The target is a DUF5615 domain-containing protein from Planctomycetaceae: MKWLVDAQLPKRLSERLNELGQDSIHTLELPEANRTTDDQISQIADGQNRAVVSKDSDFLDSHLVTGSPKQFLWVKTGNLSNNALLTLFENKLIELESAFQQVDCVELTQADLILHQ

The starting antibody Fv, numbered sequentially along its heavy (HC) and light (LC) chains: VH: DVQLQESGPSLVKPSQTLSLTCSVTGDSVTRRSWSWIRKFPGNRLEYMGYVGREGGTGYNPSLKSRISITRDTSKNQYYLDLNSVTTEDTATYYCANSSLSYWGQGTLVTVSA VL: DIVLTQSPATLSVTPGNSVSLSCRASQSVDVDLHWYQQKSHESPRLLIKAADERMSGIPSRFSGSGSGTDFTLSINSVETEDFGMYFCQQDYTEISTFGGGTKLEIK

This is the structural model for those sequences.
Amino acid sequence: MKWLVDAQLPKRLSERLNELGQDSIHTLELPEANRTTDDQISQIADGQNRAVVSKDSDFLDSHLVTGSPKQFLWVKTGNLSNNALLTLFENKLIELESAFQQVDCVELTQADLILHQ
Amino acid sequence: DVQLQESGPSLVKPSQTLSLTCSVTGDSVTRRSWSWIRKFPGNRLEYMGYVGREGGTGYNPSLKSRISITRDTSKNQYYLDLNSVTTEDTATYYCANSSLSYWGQGTLVTVSA
Amino acid sequence: DIVLTQSPATLSVTPGNSVSLSCRASQSVDVDLHWYQQKSHESPRLLIKAADERMSGIPSRFSGSGSGTDFTLSINSVETEDFGMYFCQQDYTEISTFGGGTKLEIK
């Protein structure tokens, strides 16, 4: 899958997704880097067919109200170490790909994926 | 296999701009983030900064007013510009990918009047 | 800035003996600590990533351990080709930092 990882999540998450055969970019890699607005993130992601990955529920609100971002992974894991977060994504990656074949919004907790219709 | 090759002048005068090129083969410059690192006399390594897959940059705060890292996707190259150099900028300069698993051979740049 | 302090600065060893190199971070870097070897006139070579993940092609006598602030590179049965400089590097922060290095030399 193609991903766009928000600046509040570690850049190494994006790098690990790429090591696992995904196509991920991080907000720090965008031309405006850490000044990139949520609207710009959603626009870039939609234009490149990427799911936005973020802890910020504002993306969920925008998805529901405007339909952008088209695909959203809502990270609700709480305060994990970077290593624990990367391990969680690695362990759930196949399930995440399957979930986005069924729905456009997925919630990730430490234990579960919750598919939002 | 990814290969990296630094090129540029070996001697630069104080107050001038140090400009280096990294030529990337075996991968596209757009598929990774790319970094510049330098090693001073006395074996001290310093991470200088990076350019990301979509052109975003991050710079070492000690260099932020003087450093620029850019790329040219048509040439499959990325560049270091370091302005207003002094003799303290004498170092071996390396290009590398962002995970620092592939390194160029290094190029010694001496800053001297 | 996260400061990485490597010790000892120089380590003299007879080939066949085992050694441990220390890297201590001024703040936690989780497991985002990497080990490099640099021989004279060569570029740095990544040995161990993420504290304990040995890179492909690196001999099994090299191993890493630690998390947080205290990290160790171990070399079991040092060979003559192992002499040179060893650096730790953290990429927990956006702008990376390196340790001052340990020189491994023949006793």

Nothing here is measured in a laboratory: the structures are predicted, and each effect is judged from the computed interface.

## Round 1: LC position 32

LC D32->N, in CDR-L1, is predicted to be harmful. The aspartate only grazes target R12 and N82, yet with asparagine the complex has no reliable pose. Since the two side chains are similar in size, the negative charge near R12 may matter more than the light contact suggests. The starting design remains the template, the best design so far, on which the next replacement is made.

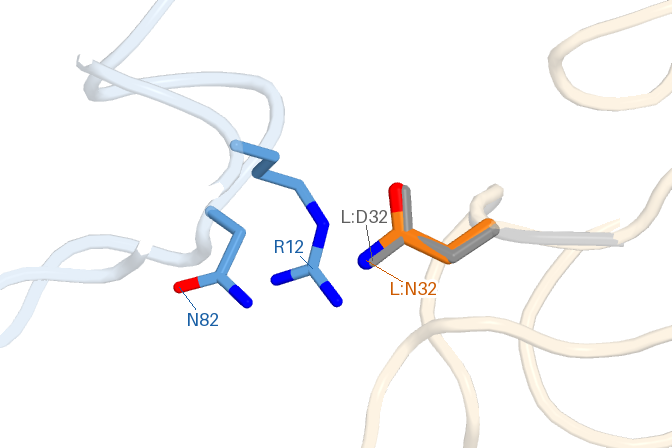
LC D32->N is laid onto the template's pose, with the old side chain in gray, the new one in orange, and target R12 and N82 in blue. Throughout, dashed lines are the polar contacts of just the one model drawn; the text follows the consensus of the predictions, so the two can differ.

## Round 2: HC position 53 and LC position 92

With HC R53->K/LC Y92->V, predicted binding is weaker. In the template, HC R53 of CDR-H2 forms a salt bridge with target D23, hydrogen-bonds to the backbone of S24 and rests against I25 and E29, despite the like charge of target R50 nearby. Its own backbone also bonds to E29. LC Y92, in CDR-L3, merely brushes target N82.

The variant cannot be placed with confidence and is dropped. Lysine keeps the charge but lacks arginine's broad array of hydrogen-bond donors, a plausible cause, although the effects of the two replacements cannot be separated.

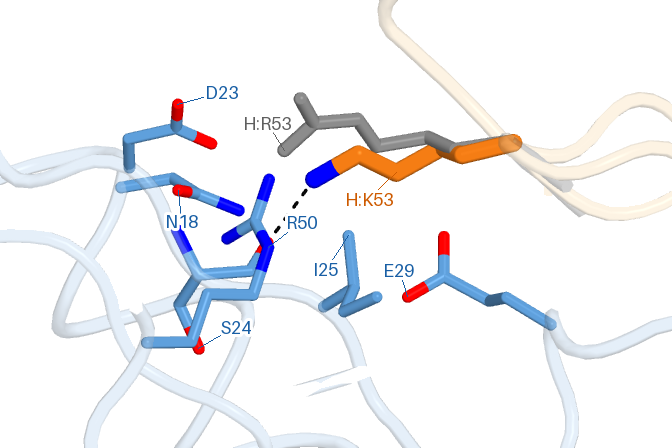
HC R53->K is shown with target D23, S24, I25, E29 and R50.

## Round 3: HC position 52

HC G52->L scores below the template and is not kept. This CDR-H2 glycine makes only marginal contact with target E29, but HC residues 53 to 56 all hydrogen-bond to E29 through their backbones. The leucine variant gives no dependable pose. A bulky side chain may crowd the loop or alter the turn that presents those backbone groups.

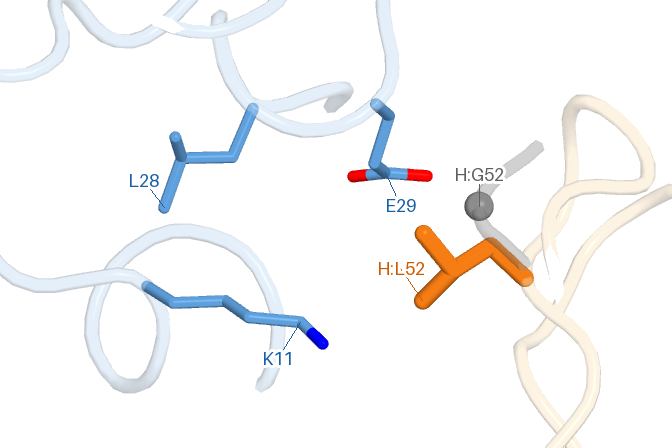
HC G52->L appears beside target K11, L28 and E29.

## Round 4: HC position 54

The modelled interaction gets weaker with HC E54->S. The glutamate, also in CDR-H2, lies against target I25 and L30 and shares a backbone-to-backbone hydrogen bond with E29. Serine could in principle keep that bond but may be too short to supply the packing. Its pose is too uncertain to confirm this, and the template retains glutamate.

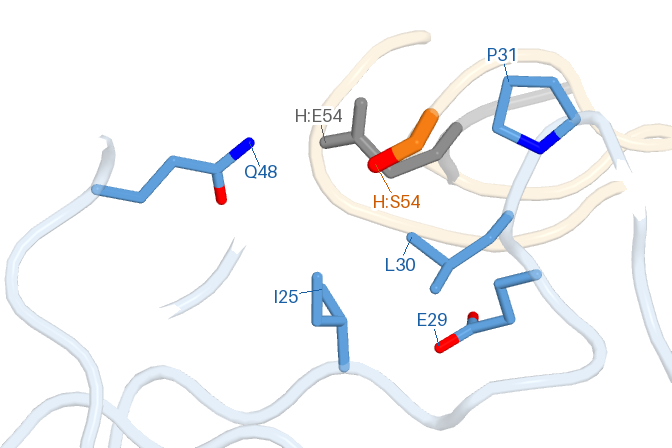
Target I25, E29, L30 and Q48 are drawn around HC E54->S.

## Round 5: LC position 50

LC A50->G, in CDR-L2, is expected to help greatly. Alanine has no consistent contact with the target, whereas the glycine backbone hydrogen-bonds to target N83. Other loops gain as well: LC D30 adds a hydrogen bond to target N82, LC D32 settles against the same residue, and LC D91 meets target R12.

Removing the methyl group probably gives the light chain the room or backbone freedom to fit this surface more closely. The variant becomes the template.

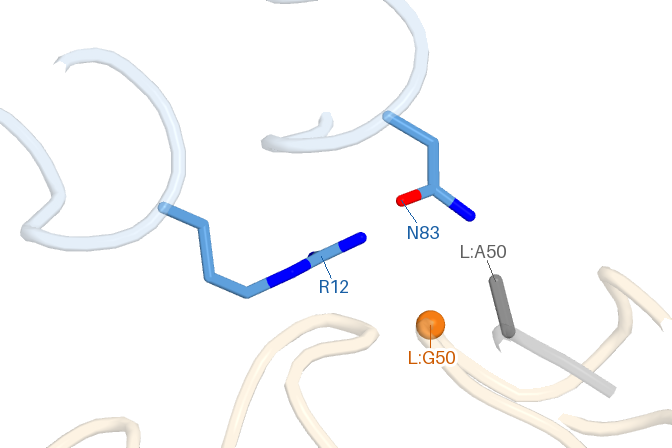
LC A50->G is shown with target R12 and N83.

## Round 6: HC position 56

Predicted binding is much weaker with HC G56->H, and the template is unchanged. The glycine backbone hydrogen-bonds to the backbone of target E29, while the histidine variant has no trustworthy pose. As at HC position 52, CDR-H2 seems to need a very small residue, either for clearance or for backbone angles that other residues adopt less readily.

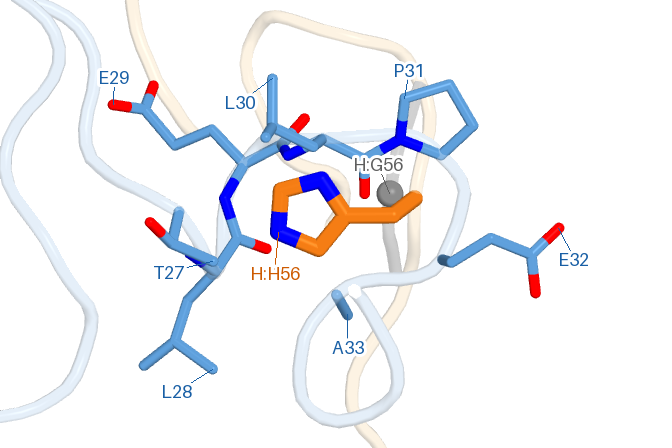
HC G56->H is laid onto the template's pose beside target residues T27 through A33.

## Round 7: HC position 99

HC S99->Y, in CDR-H3, is expected to hurt. Serine scarcely reaches target E15, whereas tyrosine lies against it and hydrogen-bonds to the backbone of target K11. These added contacts do not explain the result, which shows that touching more of the target need not improve a design. Serine stays.

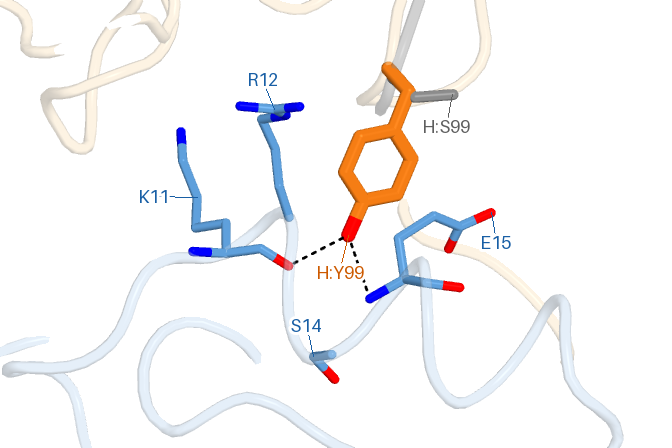
HC S99->Y appears with target K11, R12, S14 and E15.

## Round 8: HC position 99

HC S99->L scores below the template. In place of serine's faint contact, leucine presses against target E15 and E19. Meanwhile LC D30 loses its packing and a hydrogen bond with target N82, and LC D91 parts from target R12.

Both larger residues fare worse than serine, so bulk against this charged helix may interfere with how the antibody sits, although only leucine shows losses elsewhere. The replacement is discarded.

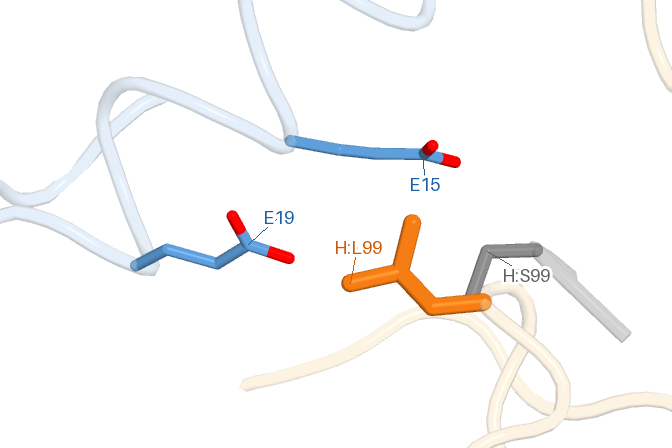
Target E15 and E19 are drawn beside HC S99->L.

## Round 9: HC position 54 and LC position 30

With HC E54->V/LC D30->E, the modelled interaction gets far weaker. In the template, HC E54 contacts target I25, E29 and L30. LC D30, in CDR-L1, sits against target S81 and N82 and hydrogen-bonds to both the backbone and side chain of N82.

No reliable pose emerges for the variant. Branched valine may suit the CDR-H2 turn poorly, and glutamate may carry its carboxylate beyond N82. Either or both could be responsible, and neither is kept.

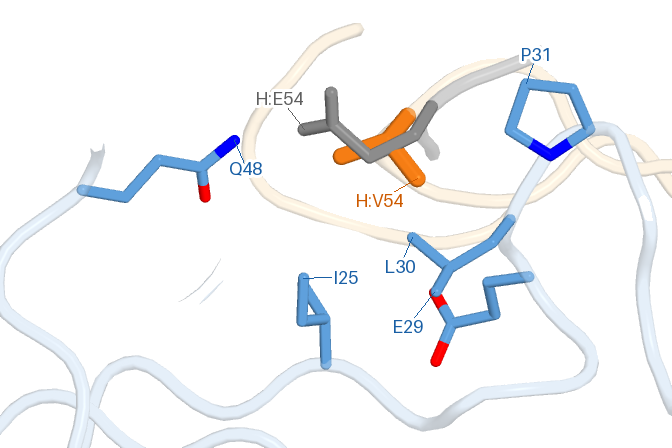
HC E54->V is shown with target I25, E29, L30 and Q48.

## Round 10: LC position 31

LC V31->Y, in CDR-L1, is predicted to be very harmful. Valine rests against target N82 and N83, while tyrosine touches S81 and N83. The flanking residues also loosen their hold on N82: LC D30 loses packing and a hydrogen bond, and LC D32 loses packing. The ring probably takes up too much room for the loop to lie close. The template keeps valine.

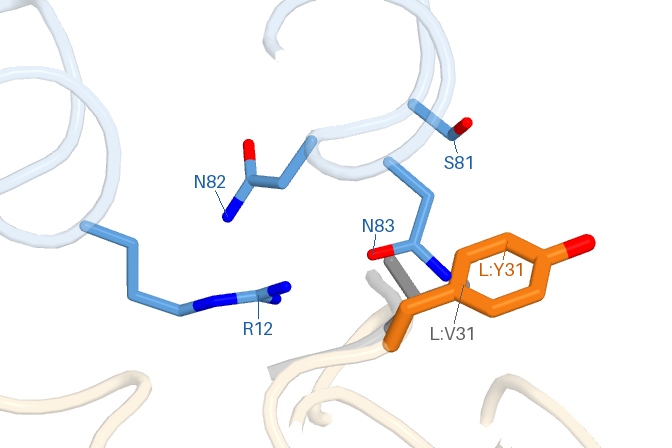
LC V31->Y appears with target R12, S81, N82 and N83.

## Round 11: HC position 57 and LC position 94

HC T57->I/LC E94->Q scores above the template. At HC position 57, in CDR-H2, threonine and isoleucine alike only skim target A33. In CDR-L3, LC Q94 preserves the glutamate's backbone hydrogen bond to target K11 and its packing against L28, and adds a hydrogen bond to target N34.

An amide can donate as well as accept hydrogen bonds, which may suit an asparagine partner, but neither replacement is tested alone. Both enter the template.

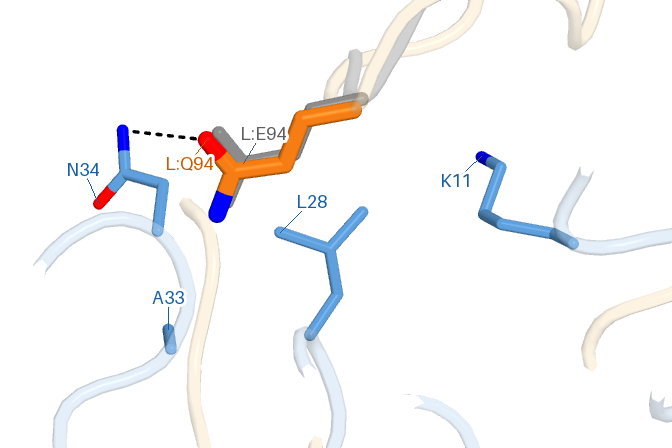
Target K11, L28, A33 and N34 are drawn around LC E94->Q.

## Round 12: LC position 91

LC D91->F, in CDR-L3, is expected to hurt severely. The aspartate lies against target R12, close to the like charge of target E15. Phenylalanine contacts target K11 instead. Elsewhere, HC E54 comes away from target I25, LC V31 leaves target N82, and LC Q94 loses its bond to target N34. Losses across both chains suggest that the ring shifts the whole antibody, and it is not adopted.

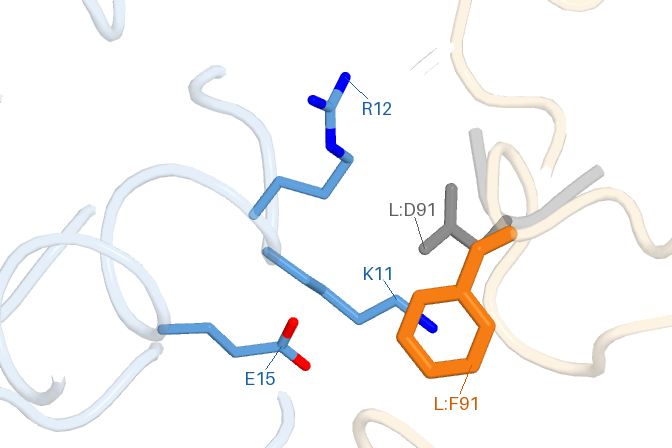
LC D91->F is shown with target K11, R12 and E15.

## Round 13: LC position 91

Predicted binding is weaker with LC D91->Q. Glutamine exchanges the possible repulsion from target E15 for a hydrogen bond, but gives up the contact with target R12. Taken with the phenylalanine result, this suggests that a short, negative side chain near target K11 and R12 is worth the cost of sitting beside E15. Aspartate stays in the template.

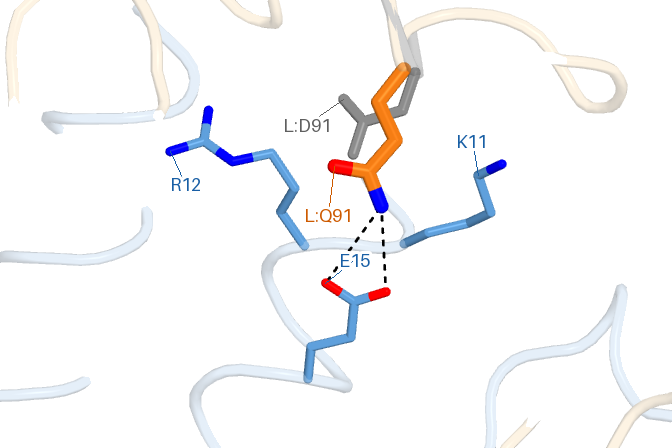
LC D91->Q appears beside target K11, R12 and E15.

## Round 14: HC position 53

HC R53->I scores far below the template and is dropped. Isoleucine can reproduce neither arginine's salt bridge with target D23 nor its side-chain hydrogen bond to the backbone of target S24, and the variant cannot be placed reliably. This replacement isolates the position. It fits the earlier inference that arginine's reach and guanidinium group matter, and that hydrophobic bulk near target I25 is no substitute.

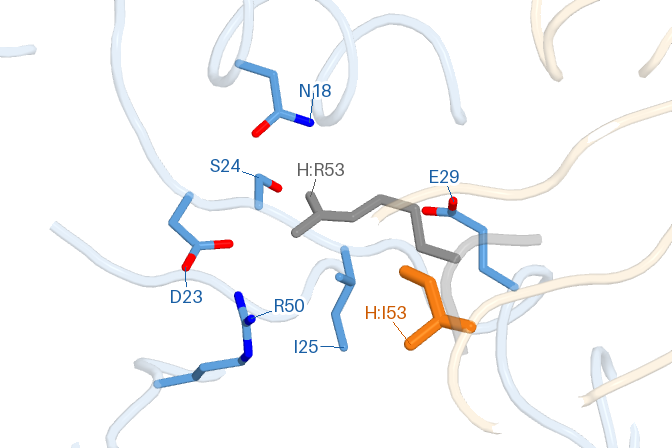
Target D23, S24, I25, E29 and R50 are drawn around HC R53->I.

## Round 15: LC position 31

The modelled interaction gets much stronger with LC V31->D. In the current template, valine simply rests against target S81, N82 and N83. Aspartate stays against N83 and hydrogen-bonds to S81 and to both the side chain and backbone of N83. These residues lie at the start of a helix, where a short carboxylate is often well suited to accept hydrogen bonds.

The gain apparently outweighs the loss of HC S33's hydrogen bond to target E29, HC E54's packing against target I25, and LC D30's bond to the side chain of target N82. The replacement is kept.

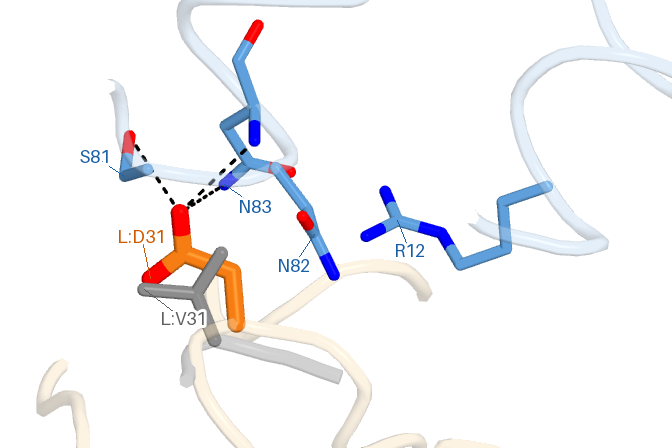
LC V31->D is shown with target R12, S81, N82 and N83.

The best design overall carries HC T57->I/LC V31->D/LC A50->G/LC E94->Q, and its predicted binding is far stronger than that of the starting antibody.

Its sequence is: VH: DVQLQESGPSLVKPSQTLSLTCSVTGDSVTRRSWSWIRKFPGNRLEYMGYVGREGGIGYNPSLKSRISITRDTSKNQYYLDLNSVTTEDTATYYCANSSLSYWGQGTLVTVSA VL: DIVLTQSPATLSVTPGNSVSLSCRASQSVDDDLHWYQQKSHESPRLLIKGADERMSGIPSRFSGSGSGTDFTLSINSVETEDFGMYFCQQDYTQISTFGGGTKLEIK

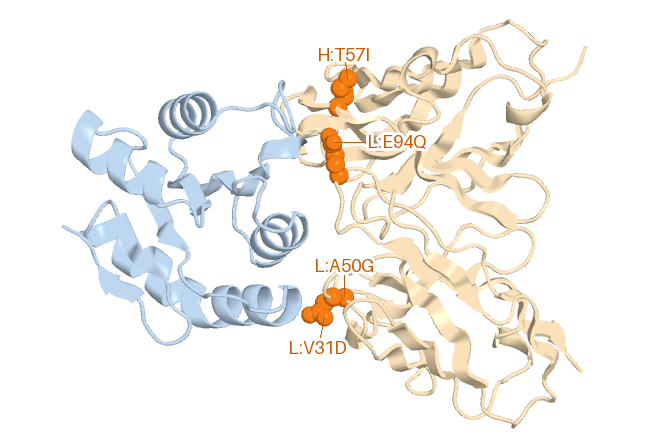
The whole final complex is shown with the target in pale blue, the binder in pale orange, and side chains that differ from the start as orange spheres.

## What the target wants

In the confidently modelled final complex, the heavy chain grips the target mainly through CDR-H2. HC R53 pairs with target D23, the backbones of HC residues 53 to 56 hold target E29, and HC Y50 engages target L28. The predictions favor arginine at HC 53, glycine at HC 52 and 56, and glutamate at HC 54, which ends up against target L30 and hydrogen-bonded to Q48.

On the light chain, they favor compact residues facing target S81 to N83, above all glycine at LC 50 and aspartate at LC 31, flanked by the aspartates at LC 30 and 32. Complementary charges meet the nearby helix, where LC D32, E53 and framework K49 form salt bridges with target R12, R16 and E19, respectively. The CDR-L3 backbone holds target K11, with aspartate preferred at LC 91. Glutamine at LC 94 and isoleucine at HC 57 are favored as a pair, though the bond to target N34 is absent from the final model.

The predictions argue against bulky side chains at HC 52, 56 and 99 or LC 31 and 91, and against removing the charge of HC R53, HC E54, LC D32 or LC D91. They favor loops that lie close to this target and meet it with backbone hydrogen bonds and well-placed charges.